# Designing a nanobody against YhbY

The target is the bacterial ribosome assembly RNA-binding protein YhbY: MITTKQRSQLKALANTLKPTVIIGKGDLTDNIINEIEVGLYNHEIVKVSALKSCESSARDMCDDVCRVLGCDPVIVVGNRFVVYKPTDKKDFEHLL

The starting nanobody, numbered sequentially along its chain: QVQLVESGGGSVQAGGSLRLSCAASGNTIRVLLLGWFRQGPGKEREGVASIRIASGKTYYTDSVKGRFTISQDNAKNTIYLQMNSLKPEDTAMYFCAGRTGLSSGFLDPEKFQYWGRGTQVTVSS

In silico complex, binder last:
């Protein structure tokens, strides 16, 4: 679990990120969770955007993802959320 | 490979209470929603209540609101259905069910992949 200070540092970075995972009519599927997992492995931080057709809220989906992948919530705003997980990727310069 | 095992069914007089339990085991991490369904004599299977495991958000069919409460104990991978003010029309086989993916239809039986064997609830007048 990241600290309040670490979360604030990550929020600043998150403001500059483009969403790399888009959730559409299919909602939070296994394939979407796998995409987020790959993104966390490669970059440690992933911004996710949900289309307005999603019945689940961004908060609910962020909670689901964090439970499944063992990642930390960084921010939830509107139809978007950002999650963080340190990577075991070789020679990676860690964000924190 | 998720296994769901119900318990707590039985016979009770109208106005009584029962508490059902469903223990989940196996590879449960990708299960996002657990719920209770029922099938009465000569009727189709219908959703009763469901719960999002991560957030605890709940969904209920109208006929049980105020009488039934779904809850969970995440440490035990178990959900419960507290059934109060039981009526003869609640008589049914009650099934625990689970699903991966979570688009819509939080009480739609066709959206759930994992099913228990069921536990009988009989409410006499």

Every structure and effect on binding here comes from computation, not measurement.

## CDR1 and CDR2 against the target's helices

The first step combined L32D in CDR1 with S55R in CDR2. The nanobody's Leu32 had packed on the target's Leu28, while Ser55 only grazed its Asp60 and Asp63. Computationally, this binder compared very unfavorably with the starting design, our baseline. No reliable pose emerged. Putting a charge against leucine may have been costly, though the two substitutions cannot be separated.

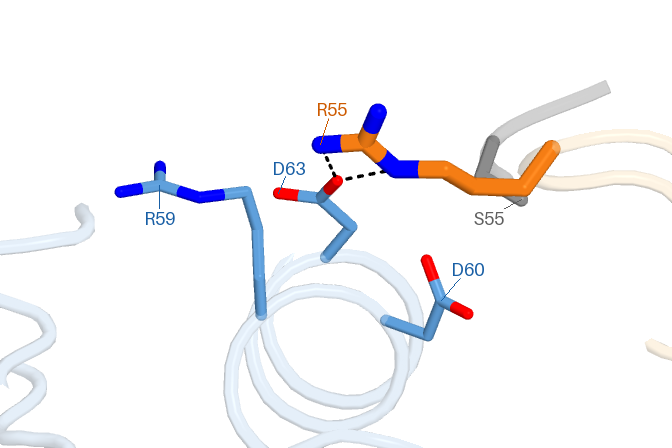
S55R near target Arg59, Asp60 and Asp63, with the old side chain gray, the new one orange and target residues blue. In every panel, a dashed line is a polar contact in that particular model; the discussion ignores those that don't recur across predictions.

Next came R30L, R52Y and T100Q. Arg30 had a salt bridge to the target's Asp30, a hydrogen bond to Asn34 and packing on Val68. Arg52 bridged to target Asp64, hydrogen-bonded to Ser56 and lay against Asp60, while CDR3's Thr100 brushed Asp30. In this model, the trio appeared to leave the binder far worse at binding, with no dependable placement. Removing positive charges from an acidic surface was a plausible cause.

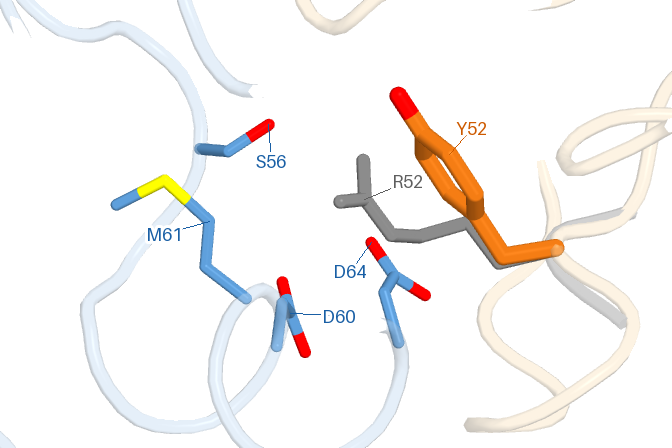
R52Y overlaid on the earlier pose, near target Ser56, Asp60, Met61 and Asp64.

T28S and R30G changed Thr28, which skimmed the target's Arg67, and stripped away Arg30's side chain. With both in place, predicted binding was much weaker than the baseline's, and the complex was uncertain. Glycine can supply neither arginine's charge nor its reach, making it the likelier culprit.

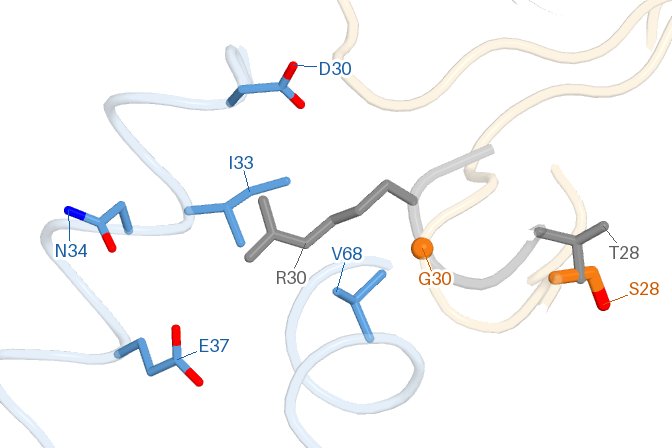
R30G and T28S, with target Asp30, Ile33, Asn34, Glu37 and Val68.

The following step joined I29V, R30W and S55T. Besides the Arg30 and Ser55 contacts, it involved Ile29, which packed on target Val68 and hydrogen-bonded to Arg67 through its backbone. The variant was computed to bind far less favorably, again without a trustworthy pose. Tryptophan offers bulk but no salt bridge, although the other substitutions may have contributed.

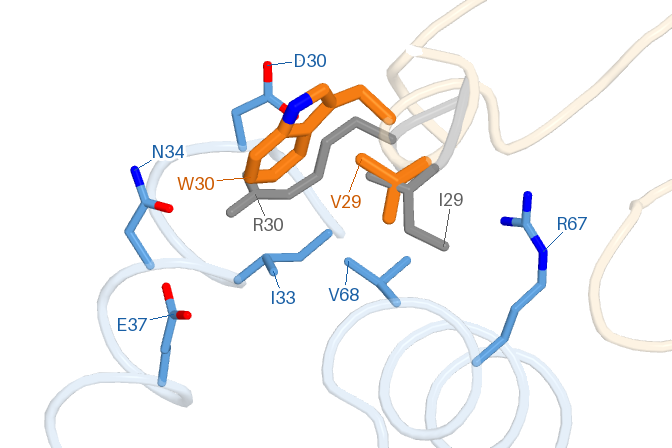
R30W and I29V overlaid on the earlier pose, with target Asp30, Ile33, Asn34, Glu37, Arg67 and Val68.

## Position 29, beside Arg67 and Val68

I29W alone replaced the isoleucine resting on target Val68. The model made this a much poorer binder. Trp29 hardly reached Arg67 or Val68, Arg30 lost its bridge to target Asp30, and Arg52 stopped packing on Asp60. New hydrogen bonds, from Thr100 to target Asp30 and between the backbones of Leu102 and target Leu28, apparently did not compensate.

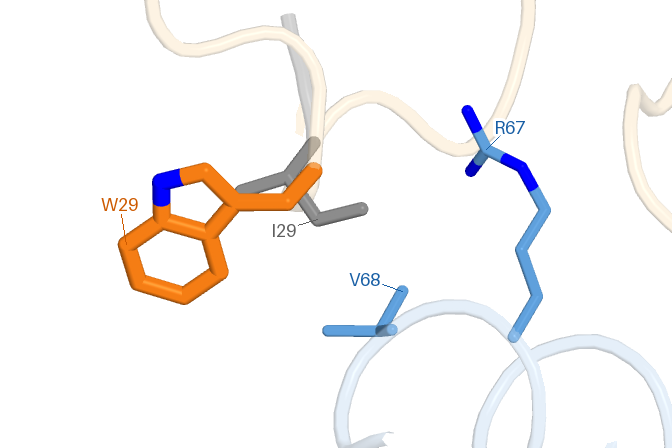
I29W beside target Arg67 and Val68.

I29F tried a smaller ring in place of the same isoleucine. Predicted binding was again far weaker than the baseline's. Phe29 also lost its hold on Arg67 and Val68, and Arg30's salt bridge broke, although CDR3 gained the same hydrogen bonds plus packing on target Asp27. Aromatic rings seemed too bulky to let CDR1 sit against this helix.

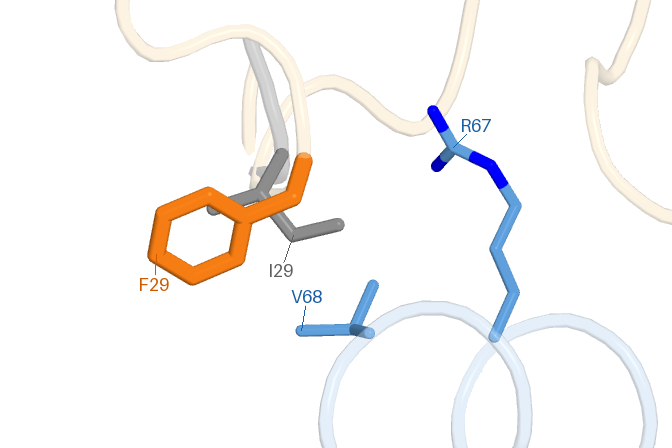
I29F beside target Arg67 and Val68.

## Around Leu28 and the Asp60–Arg67 helix

L102R replaced a CDR3 leucine that lightly touched the target's Asp27, Leu28, Ser56 and Asp64. Computationally, it bound less well than the baseline. Arg102 only brushed Gly26 and Leu28 and formed no salt bridge, so its charge probably went uncompensated.

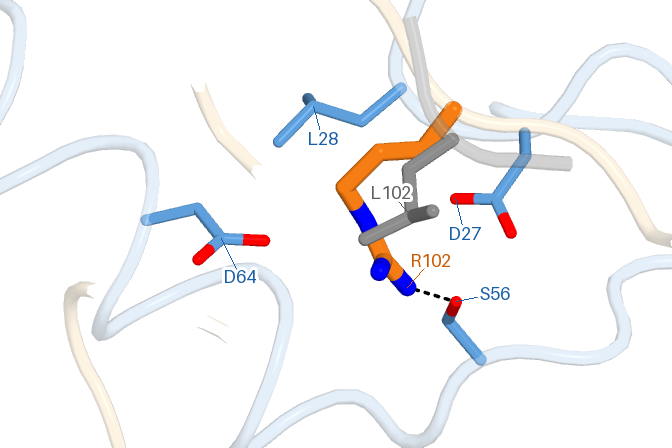
L102R amid target Asp27, Leu28, Ser56 and Asp64.

L32K put lysine where Leu32 had packed on target Leu28. In this model, it left the binder far worse off, with no convincing pose. Together with the earlier aspartate variant, this suggested that the site tolerates neither sign of charge.

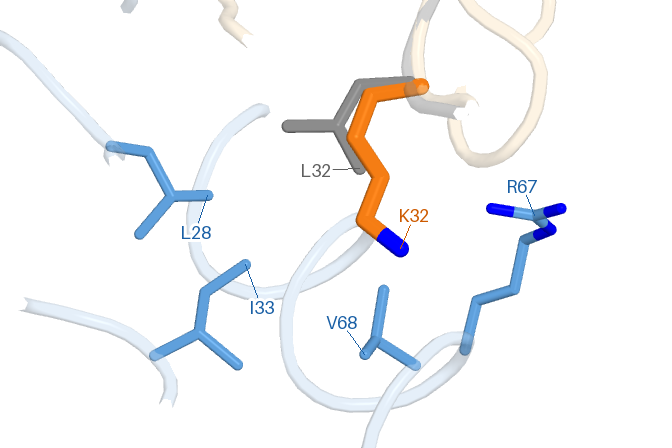
L32K overlaid on the earlier pose, near target Leu28, Ile33, Arg67 and Val68.

The next step combined I29S, T100R and K111N. Ile29 had held target Arg67 and Val68, Thr100 had grazed Asp30, and Lys111 had no steady contact. With these in place, modelled binding was weaker. Ser29 kept the backbone hydrogen bond but lost the Val68 packing, Arg100 gained a salt bridge to Asp30, and Asn111 stayed clear. The lost packing may have outweighed the new bridge.

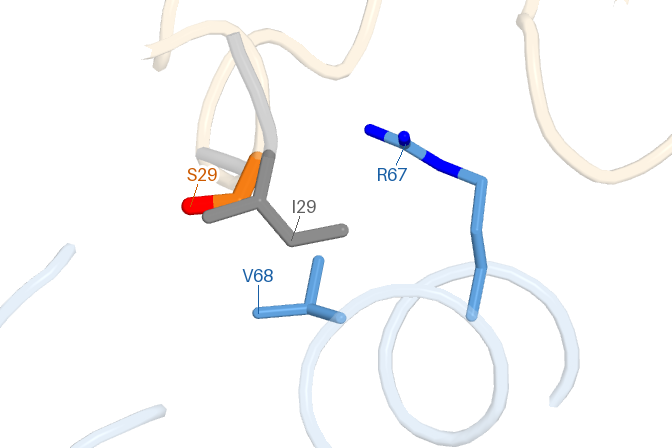
I29S beside target Arg67 and Val68.

R52A and G105A shortened the arginine engaging target Ser56, Asp60 and Asp64, and added a methyl group where Gly105 skimmed Glu55. The pair was computed to bind much less favorably and could not be placed reliably. Losing Arg52's polar contacts was the more obvious explanation, though it was not tested alone.

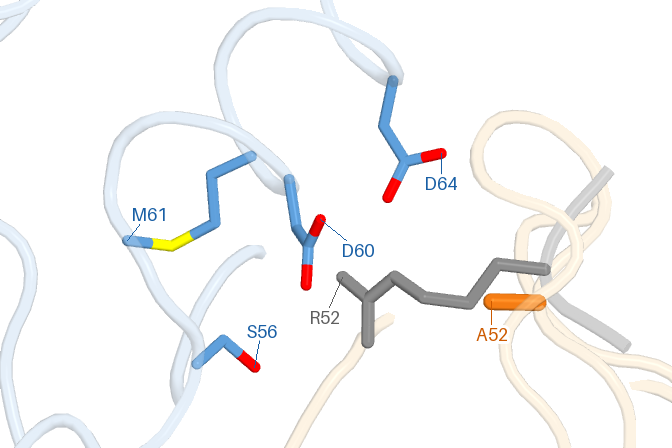
R52A with target Ser56, Asp60, Met61 and Asp64.

L32P, R52S and G101V changed Leu32 on target Leu28, Arg52 at Asp64, and Gly101, which lightly touched Leu28 and Thr29. The model rated this a far poorer binder and found no credible pose. Lost packing, lost charge or a constrained backbone could each have been responsible.

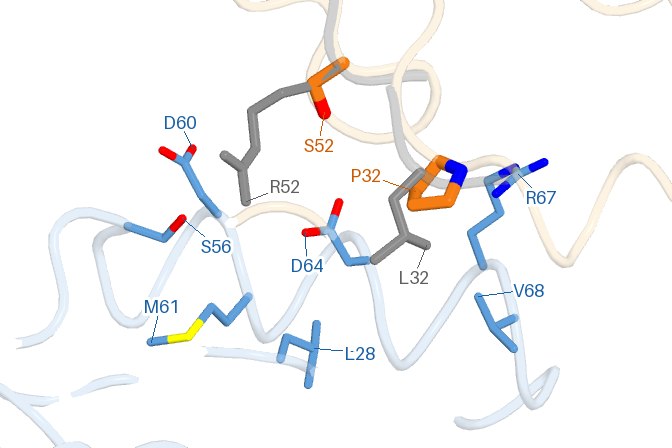
R52S and L32P overlaid on the earlier pose, with target Leu28, Ser56, Asp60, Met61, Asp64, Arg67 and Val68.

A54N was then paired with L102R. Ala54 had packed on target Asp63, Asp64 and Arg67, while Leu102's contacts were faint. Predicted binding was weaker than the baseline's. Yet Asn54 hydrogen-bonded to Asp64, Arg52 bridged to Asp60, and Arg102 bridged to Asp27, Asp60 and Asp64 while hydrogen-bonding to Ser56 and Leu28. Meanwhile Ile29 and Val31 lost their backbone bonds to target Arg67, and Leu32 left Leu28. The new polar contacts seemingly came at CDR1's expense.

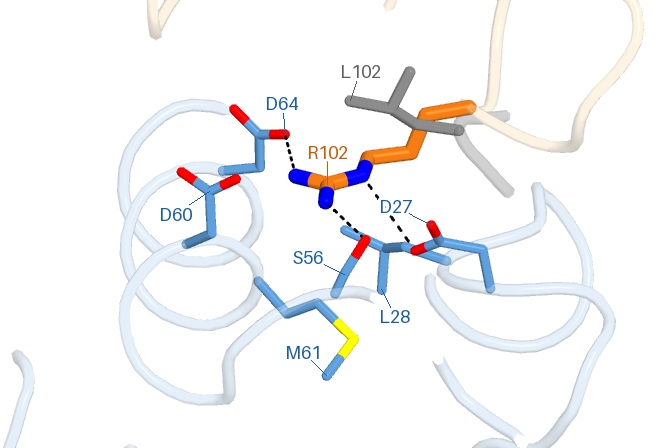
L102R with target Asp27, Leu28, Ser56, Asp60, Met61 and Asp64.

I53E replaced a CDR2 isoleucine that lay against target Arg67. Computationally, the result compared unfavorably with the baseline. Glu53 still packed there but formed no salt bridge, and its negative charge may have suited the nearby aspartates poorly.

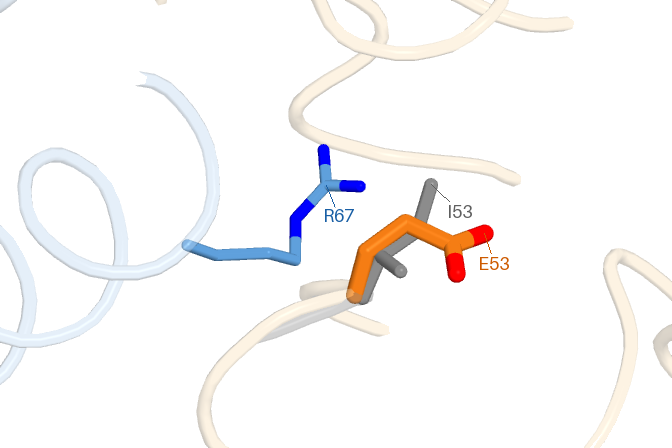
I53E beside target Arg67.

## The acidic patches and the Leu28 contact

F106R changed a CDR3 phenylalanine that barely reached the target's Glu55 and Ser56. In this model, it left the binder better at binding and became the new baseline. Arg106 bridged to Asp27 and Glu55 and hydrogen-bonded to Ser56, probably putting an underused acidic patch to work. Thr100 and Gly101 gained hydrogen bonds to target Asp30, and Leu102 a backbone bond to Leu28, although Arg30 gave up its Asp30 bridge.

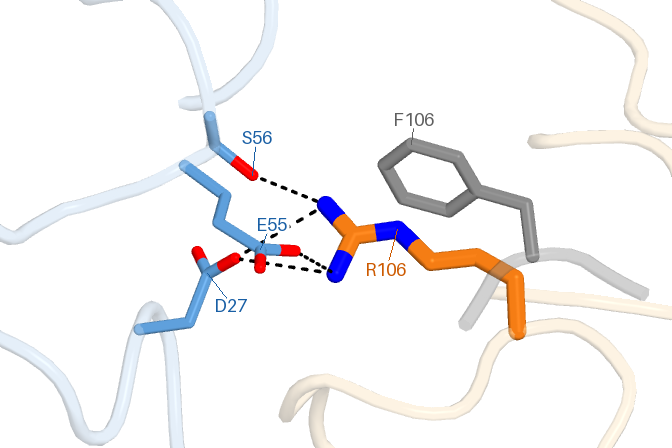
F106R with target Asp27, Glu55 and Ser56.

R30K, R52H and L102D followed. Arg30 now engaged target Asn34, Glu37 and Val68, Arg52 held Ser56 and Asp64, and Leu102's backbone paired with Leu28. With the trio in place, predicted binding was far weaker and the pose unresolved. Histidine is shorter than arginine and mostly neutral, and aspartate could repel the target's acids, but no single cause was isolated.

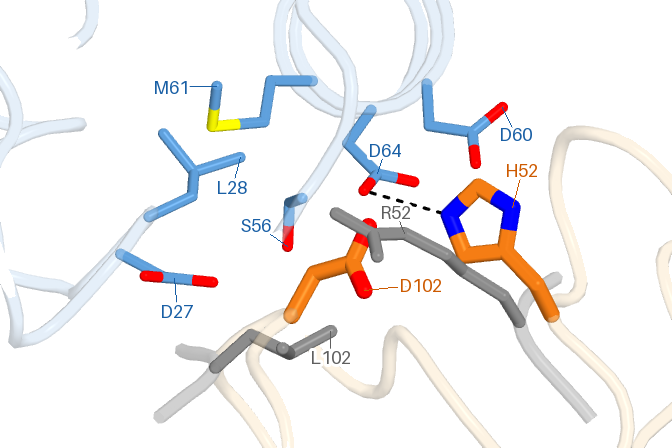
L102D and R52H with target Asp27, Leu28, Ser56, Asp60, Met61 and Asp64.

K57R and R99M altered CDR2's Lys57, salt-bridged to target Asp60, and CDR3's Arg99, which had no steady contact. This binder was computed to bind more favorably, and both substitutions were carried forward. Arg57 kept the bridge and Met99 stayed off the target. Arg30 regained target Asp30 as Thr100 and Gly101 released it. These contacts did not clearly explain the gain.

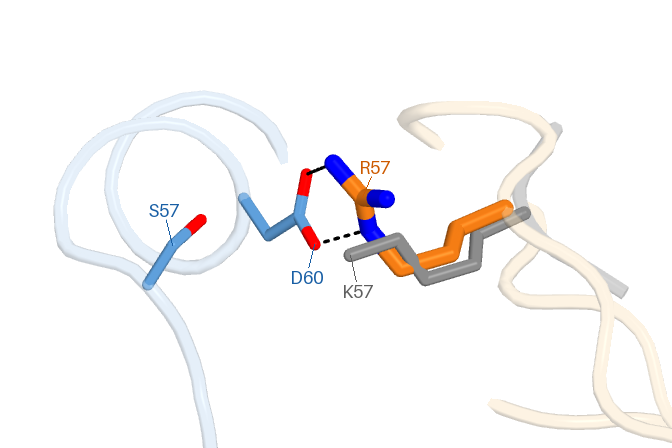
K57R near target Ser57 and Asp60.

The next step brought V31I, T100R and S104G. Val31's backbone had hydrogen-bonded to target Arg67, Thr100 grazed Asp30, and Ser104 brushed Lys25, Asp27 and Glu55. The model made this a better binder, and all three joined the baseline. Ile31 kept the backbone bond, Gly104 skimmed Gly26 and Asp27, and Arg100 packed on and bridged to Asp30. That bridge may have helped, this time with Ile29 intact, but the credit could not be assigned.

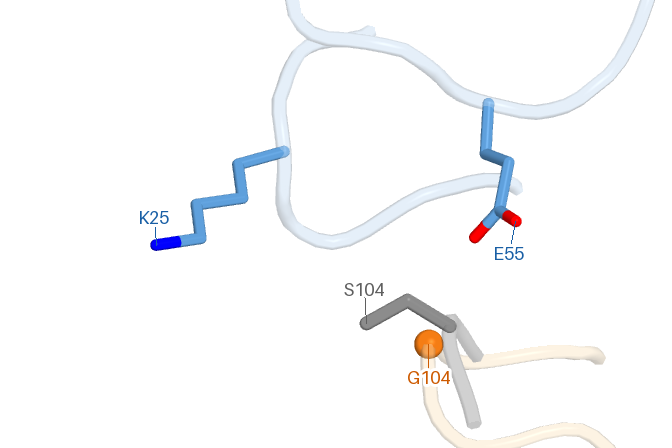
S104G near target Lys25 and Glu55.

L32F enlarged Leu32, which by now packed on target Leu28, Ile33 and Asp64. Predicted binding was much weaker than the baseline's. Phe32 kept those contacts and reached Val68, but Arg30 lost its own packing there. The ring may have crowded its neighbor, suggesting that size matters here as well as hydrophobicity.

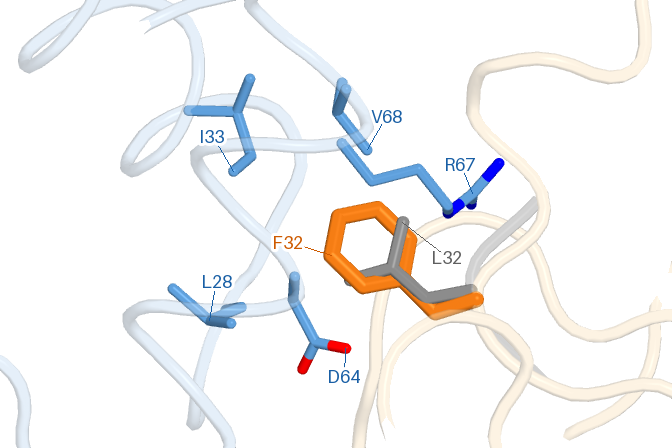
L32F amid target Leu28, Ile33, Asp64, Arg67 and Val68.

## What YhbY wants from a binder

The best design carried V31I, K57R, R99M, T100R, S104G and F106R. It had a confidently modelled interface and was predicted to bind far better than the start.

Its sequence: QVQLVESGGGSVQAGGSLRLSCAASGNTIRILLLGWFRQGPGKEREGVASIRIASGRTYYTDSVKGRFTISQDNAKNTIYLQMNSLKPEDTAMYFCAGMRGLSGGRLDPEKFQYWGRGTQVTVSS

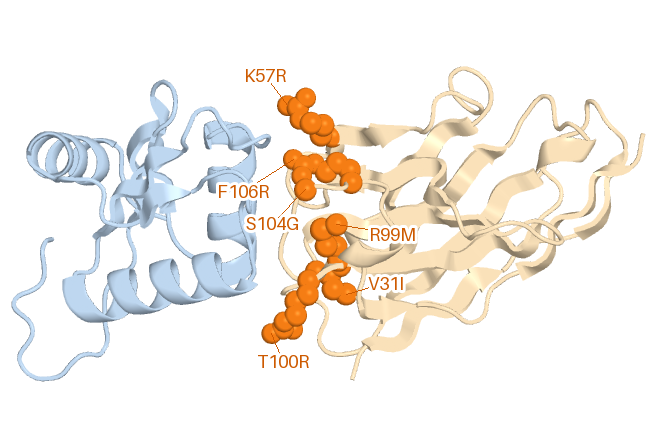
The final complex, with the target pale blue, the binder pale orange and side chains that differ from the start as orange spheres.

The predictions favor arginines that reach the target's acidic residues: binder position 30 to Asp30 and Glu37, 52 to Asp64, 57 to Asp60, 100 to Asp30, and 106 to Asp27 and Glu55. Only Arg106's benefit was isolated, though every variant replacing Arg30 or Arg52 fared far worse.

They also favor closely fitting aliphatic side chains: Ile29 on target Val68, Leu32 on Leu28 and Ile33, and Ile53 and Ala54 against Arg67. Backbone hydrogen bonds from binder positions 29 and 31 to Arg67, and from Leu102 to Leu28 and Thr29, complete the interface.

The modelled results argue against aromatic rings at 29 or 32, charge at 32 or 102, glutamate at 53, and new salt bridges that cost CDR1 its grip.